A leucine near the end of a helix offers its greasy side chain to the binder, just before the target's chain turns into a highly charged loop. That helix, the loop and the strand that follows form our site on late endosomal/lysosomal adaptor and MAPK and MTOR activator 5, from Psoroptidia mites.

The target sequence: MERKIAKICKETLSSSESKLGIIVTDMNGLCLATDGCGDKNLAPTLLKIIQSANKLDENKKESMAIRIDCQDHYINVKQHNNVIVAVYDRY

The starting design, an 89-residue minibinder: MSEEYIILDIPKDIAGSGIIFENPEKRIRYRLIDPETKEAELFPPNRKSDAGPKRLPLELVESEDPNELSWRVSKKEFNRKVAAVRKAQ

Co-folded model of the target and the binder:
Amino acid sequence: MERKIAKICKETLSSSESKLGIIVTDMNGLCLATDGCGDKNLAPTLLKIIQSANKLDENKKESMAIRIDCQDHYINVKQHNNVIVAVYDRY
Amino acid sequence: MSEEYIILDIPKDIAGSGIIFENPEKRIRYRLIDPETKEAELFPPNRKSDAGPKRLPLELVESEDPNELSWRVSKKEFNRKVAAVRKAQ
């Protein structure tokens, strides 16, 4: 599993020049993989913000997407099955 | 009358950032705005009809986790504003 996730992280970053980094986190807040400028220390925050987003629609079939606008970049966060993926993008 | 609330827990390390939640099934975005205005904005993903966002009051409340800010919003008001945004699409 960890080798497949690491490969997906590298492929994701190489697919677009705008992508700066990636974090993959489990549903316990543990970082499973990171690449580029992805900061593994953000993993617990990603879990918490996903949990808060889910409170806005308890019966949704598709997970919410979250965009976090930072000063020099933004982060797109979404849950896919049992993992949370966050992609850092340049403005 | 008894009111139900939604509690949004926002970790402090991102609380100063712009945060947008997007609900793809309802085609609605929720933008948290700075604490000075104490409001959130609800708007459609496409702004073809630019009637402006619907605003939703937020109340900062005591958080159980010192590393978080907790915002409270009336569930009734939230659902009413969501319905209004969807109708305007």

The leucine is the target's Leu56. The binder lays its first strand along the target's helix and pairs its second with the target's strand, backbone to backbone. Each candidate is made from the parent sequence, the best design so far, and compared with it. All structures and outcomes here come from computation, with no affinity measured.

We begin with Ile10 to Met, in the binder's first strand, where the isoleucine only grazes the target's Ile49. Carrying this replacement, the binder is predicted to bind far more weakly than the parent sequence. No reliable pose emerges, so there are no new contacts to read. Branched isoleucine suits a strand, and it may be supporting the binder's own fold.

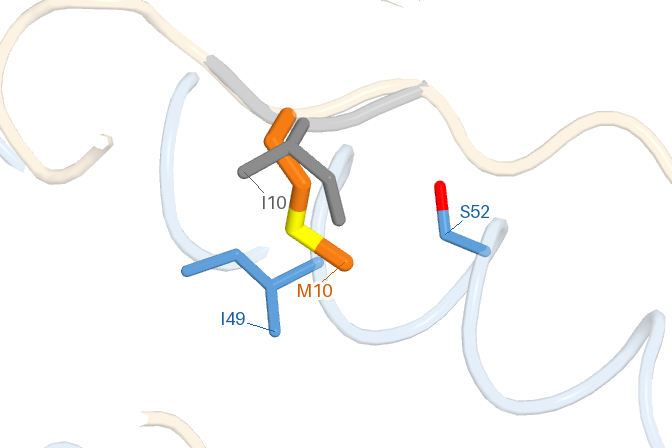
Ile10 to Met near the target's Ile49 and Ser52, with the old side chain in gray, the new one in orange and target residues in blue. Each close-up shows one of several predicted models, with close polar atoms joined by dashes; the description keeps to bonds found in a majority of the models.

The next candidate combines Asp13 to His with Gly18 to Lys. The binder's Asp13, in a loop, touches and hydrogen-bonds to the target's Thr45, while Gly18 pairs with the backbone of the target's Asp69. In predicted binding, the advantage goes to the parent sequence by a wide margin. Both hydrogen bonds survive, and the histidine also reaches the target's Leu42. The binder's Glu25 loses a hydrogen bond to the target's Lys61 backbone, but the contacts give no clear cause, and neither replacement can be singled out.

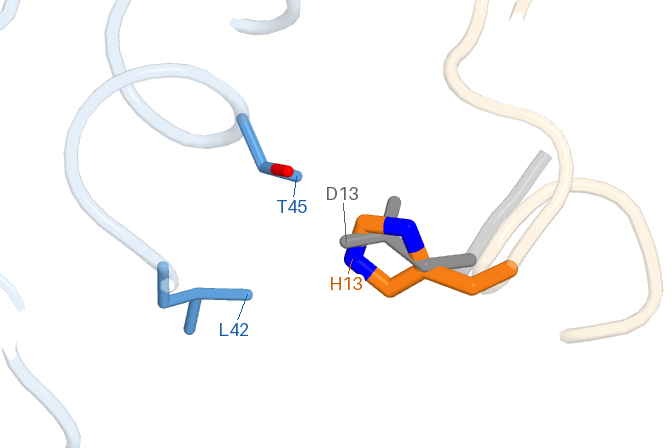
Asp13 to His beside the target's Leu42 and Thr45.

Phe21 to Trp enlarges a ring on the binder's second strand that nestles among the target's Ile49, Ala53, Leu56 and Ile66. Modeling suggests that the binder loses much of its affinity. Tryptophan keeps those neighbors and adds the target's Met64, while the Glu25 bond to the target's Lys61 again disappears. The hydrophobic pocket between helix and strand probably fits phenylalanine closely, leaving little room for a double ring.

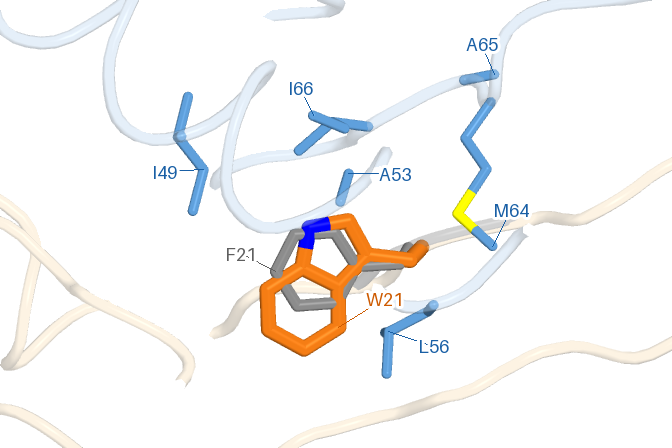
Phe21 to Trp among the target's Ile49, Ala53, Leu56, Met64 and Ile66.

Phe78 to Gly removes a ring that reaches from the binder's helix to the target's Leu56. The resulting interaction is predicted to be far weaker than the parent's. Glycine makes no lasting contact with the target, and the same Glu25 bond is lost. The position likely needs a side chain that can reach Leu56, and glycine may also loosen the helix.

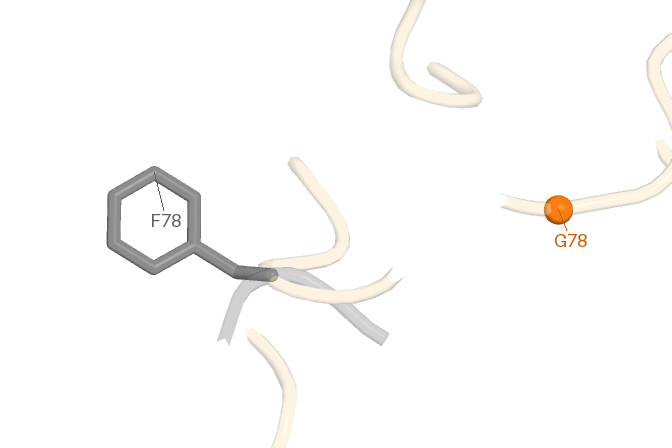
Phe78 to Gly, with the old binder laid onto the new pose and no target residue close enough to draw.

Asp9 to Glu lengthens an acid in the binder's first strand. The aspartate rests against the target's Lys48, forms salt bridges with Lys48 and Lys55, and hydrogen-bonds to Ser52 through its backbone. Predicted binding comes out as a tie. Glutamate gives up the packing but keeps both salt bridges and the hydrogen bond, presumably because flexible lysines can adjust to either acid.

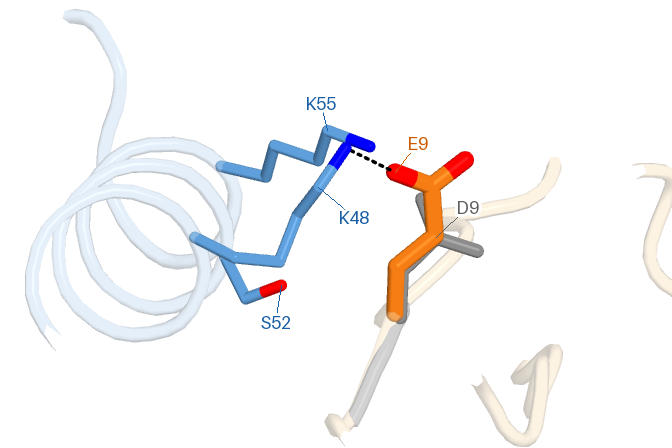
Asp9 to Glu with the target's Lys48, Ser52 and Lys55.

Tyr30 to Gln, on the binder's third strand, replaces a ring lying against the target's Leu56 and Met64. In the model, the binder retains its affinity. Glutamine only brushes Leu56, but the binder's Ile6 now packs there, perhaps compensating. The binder's Asn23 loses its hydrogen bond to the target's Asp57, and Glu25 loses its bond to the target's Lys61. That second loss is thus unlikely to explain the earlier drops by itself.

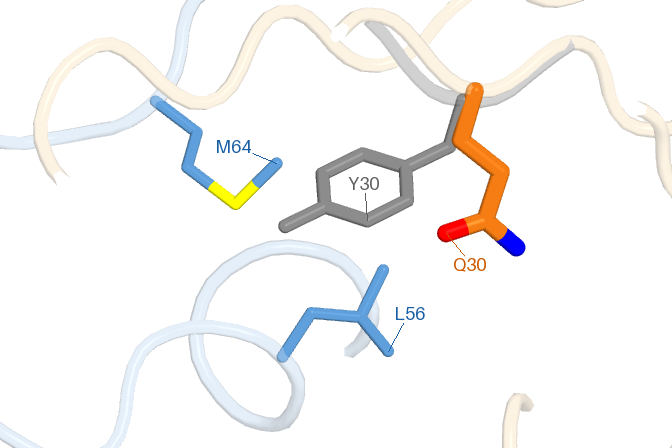
Tyr30 to Gln near the target's Leu56 and Met64.

Ile6 to Asp puts a charge in the binder's first strand, where isoleucine lightly touches the target's Lys55 and Leu56. This candidate's computed interaction is far weaker than the parent's. Aspartate stays at the fringe of Lys55 without forming a salt bridge, and loses touch with Leu56. A short acid is a poor strand former and probably a poor neighbor for the leucine.

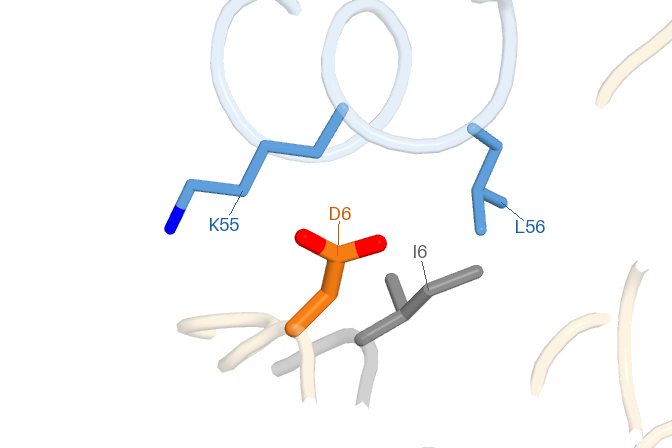
Ile6 to Asp beside the target's Lys55 and Leu56.

Phe78 to Tyr adds a hydroxyl to the binder's ring that rests on the target's Leu56. Neither candidate nor parent has the advantage in predicted binding. Tyrosine preserves the packing and adds a hydrogen bond to the Leu56 backbone. The new bond may only repay the cost of taking the hydroxyl out of water.

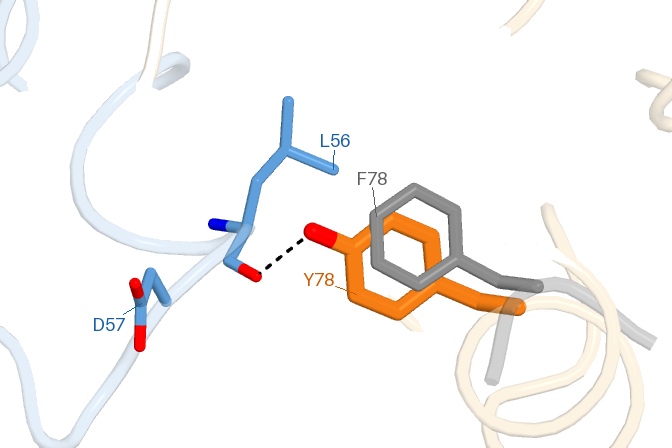
Phe78 to Tyr next to the target's Leu56 and Asp57.

Tyr30 to Lys returns to the binder's ring that covers the target's Leu56 and Met64. Modeling suggests that the binder loses affinity. Lysine scarcely reaches Leu56, although the binder's Ile19 and Ile20 gain contacts with the target's Ile49 and Arg67, respectively. Since glutamine is tolerated here, the likelier problem is a charge beside a hydrophobic patch, rather than the missing ring.

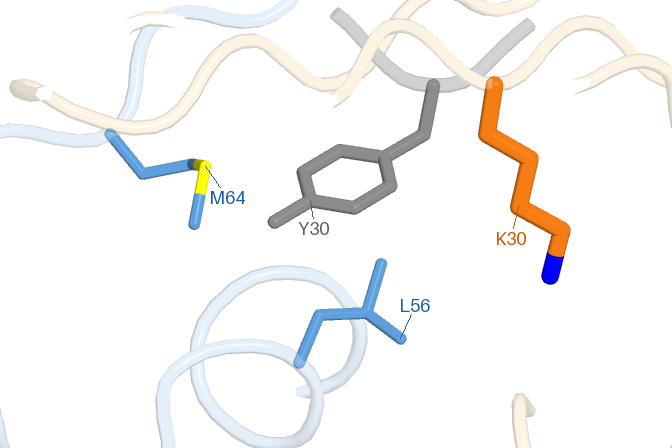
Tyr30 to Lys near the target's Leu56 and Met64.

Leu8 to Val shortens a side chain in the binder's first strand that sits against the target's Ser52 and Leu56. The predicted interaction matches the parent's. Valine makes only glancing contact with both, and the binder's Glu25 is no longer close to the like charge of the target's Asp57. Either the leucine's packing counts for little, or the eased repulsion offsets its loss.

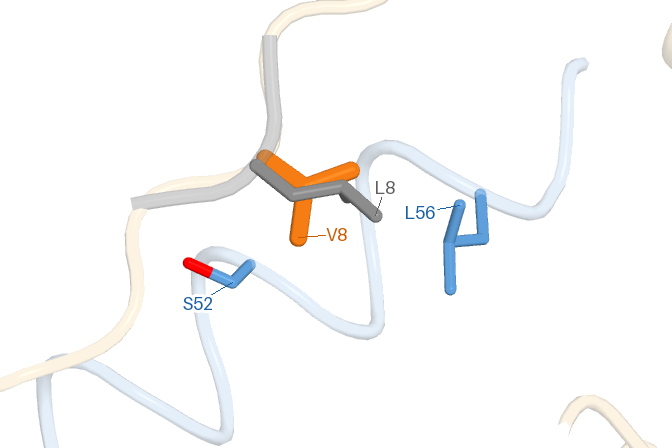
Leu8 to Val beside the target's Ser52 and Leu56.

Ser17 to Lys arrives together with Lys76 to Ser. The binder's Ser17, in a loop, skims the target's Ile68, Asp69 and Cys70, while Lys76, in the binder's helix, has no steady target contact. In predicted binding, the advantage goes to the candidate, which becomes the parent sequence. Lys17 lays its long side chain against the target's Ile68 and Cys70, and Ser76 stays clear. That packing is a plausible source of the gain, but neither replacement is tested alone.

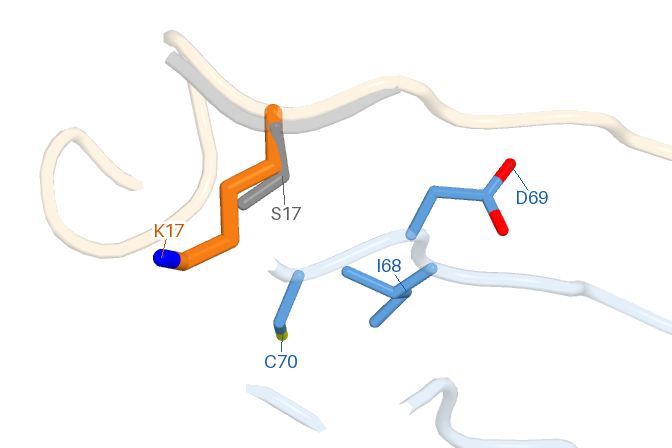
Ser17 to Lys with the target's Ile68, Asp69 and Cys70.

Lys26 to Arg swaps one positive residue for another in a binder loop, where the lysine leans on the target's Asp57 and forms a salt bridge with it. The binder loses affinity in the model. Arginine holds no steady contact with the target, so keeping the charge does not keep the bridge. Its bulkier tip may sit awkwardly in this loop.

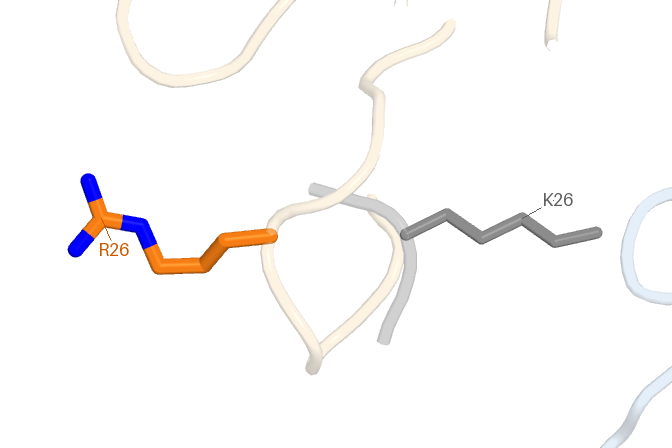
Lys26 to Arg, with the old binder laid onto the new pose and no target residue close enough to draw.

Gly18 to Pro stiffens the binder's second strand where it pairs with the backbone of the target's Asp69. The interaction is predicted to be weaker than the parent's. The hydrogen bond persists, proline packs against Asp69, and the binder's Ile19 gains contact with the target's Ile68, so the contacts do not explain the drop. Glycine's backbone freedom may matter, which would also fit the earlier candidate carrying Lys18.

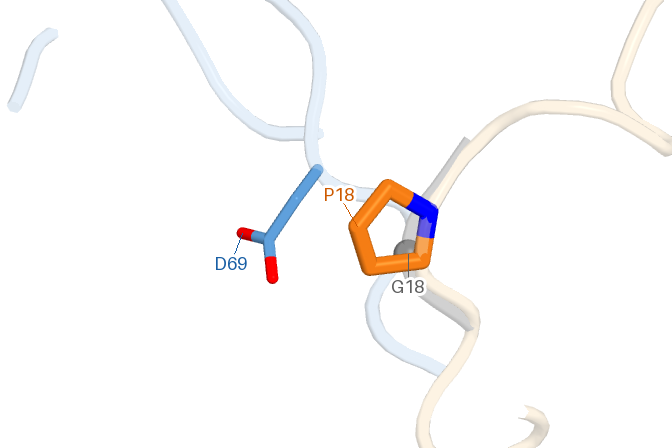
Gly18 to Pro beside the target's Asp69.

Asp9 to Glu now comes paired with Lys26 to Asn. In this parent, the binder's Asp9 touches the target's Lys48, bonds to Ser52 and bridges to Lys55, while Lys26 bridges to the target's Asp57. Predicted binding is a tie. Glu9 keeps the Ser52 bond and bridges to Lys48 instead, and Asn26 has no lasting target contact. The Asp57 bridge seems dispensable in this pairing, so its loss may not fully explain the arginine result.

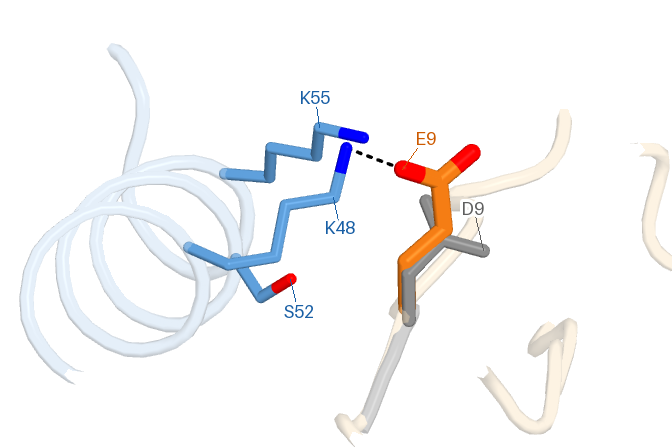
Asp9 to Glu among the target's Lys48, Ser52 and Lys55.

Phe21 to Leu and Tyr30 to Trp shrink one binder side chain and enlarge another. Phe21 fills the pocket of the target's Ile49, Ala53, Leu56 and Ile66, and Tyr30 covers the target's Leu56 and Met64. Modeling indicates a loss of affinity. Leu21 keeps only Ala53 and Ile66, and Trp30 keeps only Leu56. An underfilled pocket is a reasonable guess, though either replacement could contribute.

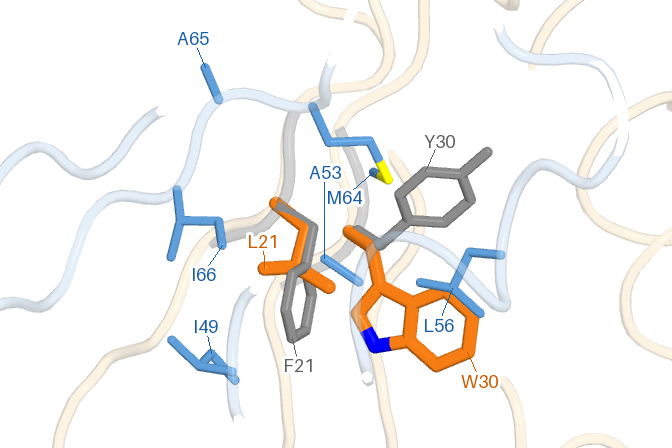
Phe21 to Leu and Tyr30 to Trp, with the target's Ile49, Ala53, Leu56, Met64 and Ile66.

Asn46 to Ser changes a binder loop residue with no steady target contact. The computed interaction matches the parent's. Serine also stays away from the target, and exchanging small polar residues outside the interface probably disturbs little.

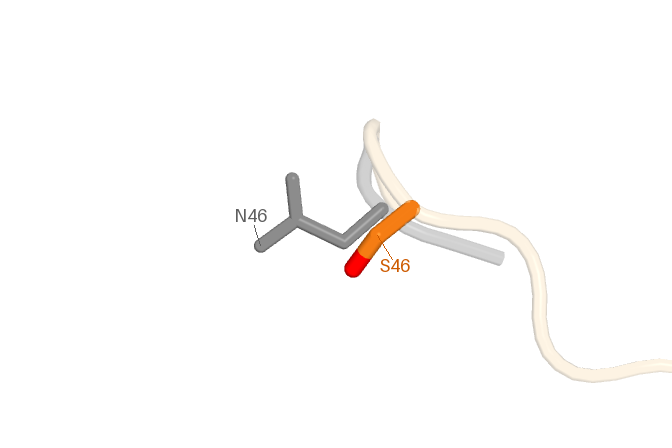
Asn46 to Ser, with no target residue close enough to draw.

Ile6 to Trp brings a large ring into the binder's first strand, where isoleucine now packs against the target's Lys55. Predicted binding strongly favors the parent sequence. Tryptophan touches Lys55 and Leu56 and hydrogen-bonds to the Lys55 backbone, but the binder's Asn23 and Lys26 both lose their polar links to the target's Asp57. Its bulk may shift the neighboring interface. Together with the aspartate result, this suggests a position suited to a compact hydrophobic residue.

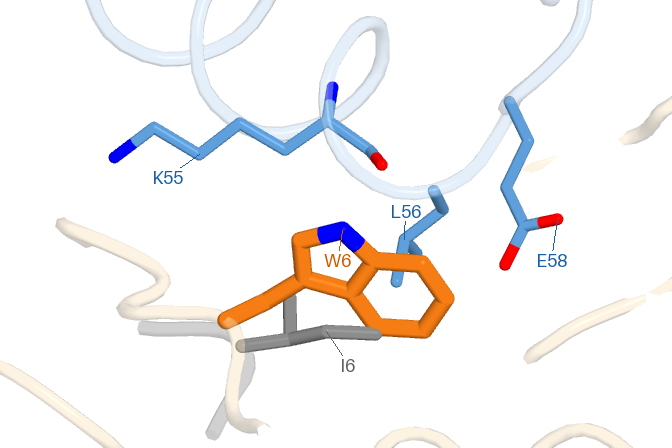
Ile6 to Trp near the target's Lys55, Leu56 and Glu58.

Phe78 to Arg puts a long, charged side chain in the binder's helix, in place of the ring on the target's Leu56. Modeling suggests that the binder gains affinity, and this candidate becomes the parent sequence. Arginine trades the packing for a hydrogen bond to the Leu56 backbone. The binder's Ile6 now packs on Leu56, and its Asn23 touches the target's Asp57 and bonds to the Glu58 backbone, while the binder's Ile7, Leu8 and Tyr30 each give up a contact. Tyrosine also bonds to the Leu56 backbone without a gain, so the benefit may come from this rearrangement, or from a positive charge near the helix's end, where backbone carbonyls are exposed.

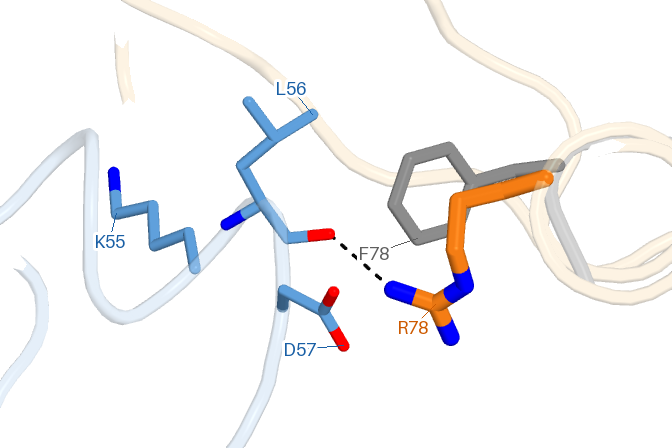
Phe78 to Arg with the target's Lys55, Leu56 and Asp57.

Glu22 to Asp is combined with Glu68 to Phe. The binder's Glu22 pairs with the backbone of the target's Ala65, while its Glu68, on the sixth strand, packs against the target's Lys48 and forms a salt bridge with it. The predicted interaction is weaker than the parent's. Asp22 keeps the pairing and adds packing on Ala65, whereas Phe68 touches Lys48 but cannot bridge to it. The lost charge pair is a likely cause, though aspartate's poorer fit to strands could also contribute.

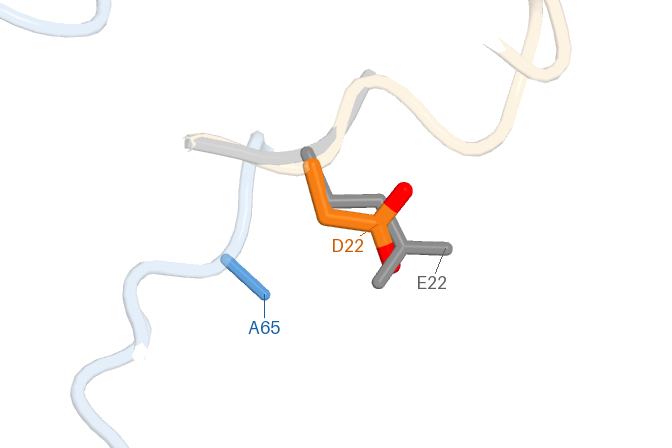
Glu22 to Asp beside the target's Ala65.

The best design carries Ser17 to Lys, Lys76 to Ser and Phe78 to Arg. Its interface is modeled with confidence, and it is predicted to bind far better than the starting design.

Its sequence: MSEEYIILDIPKDIAGKGIIFENPEKRIRYRLIDPETKEAELFPPNRKSDAGPKRLPLELVESEDPNELSWRVSKSERNRKVAAVRKAQ

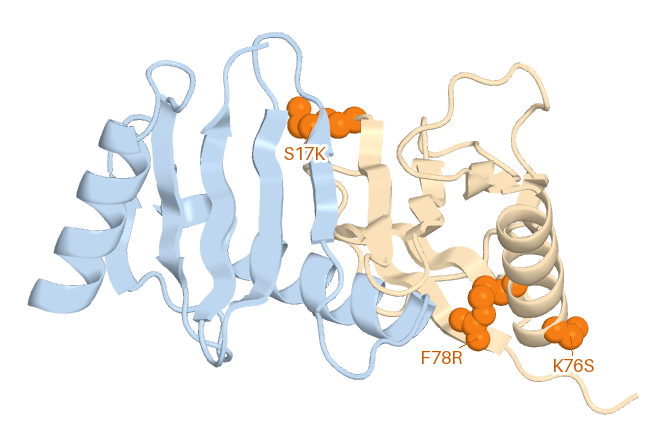
The final complex, with the target in pale blue, the binder in pale orange and side chains that differ from the start as orange spheres.

For this target, the predictions favor a binder strand paired through positions 18, 20 and 22 with the target's Asp69, Arg67 and Ala65. They favor phenylalanine at 21, in the pocket formed by the target's Ile49, Ala53, Leu56 and Ile66, with isoleucine kept at binder positions 6 and 10 and, more tentatively, glycine at 18. The target's Lys48 and Lys55 suit acidic partners: either acid at binder position 9, and probably glutamate at 68.

At the edges, the predictions favor arginine at binder position 78, bonding to the target's Leu56 backbone, and lysine at 17 against the target's Ile68 and Cys70, seen only alongside Ser76. Binder positions 8 and 46 accept conservative changes, and 30 accepts glutamine. The replacements to avoid in the binder are tryptophan at 6 or 21, aspartate at 6, methionine at 10, proline at 18, arginine at 26, lysine at 30 and glycine at 78. Several of these add contacts yet lower predicted affinity, so a side chain's fit is a better guide than how much of the target it touches.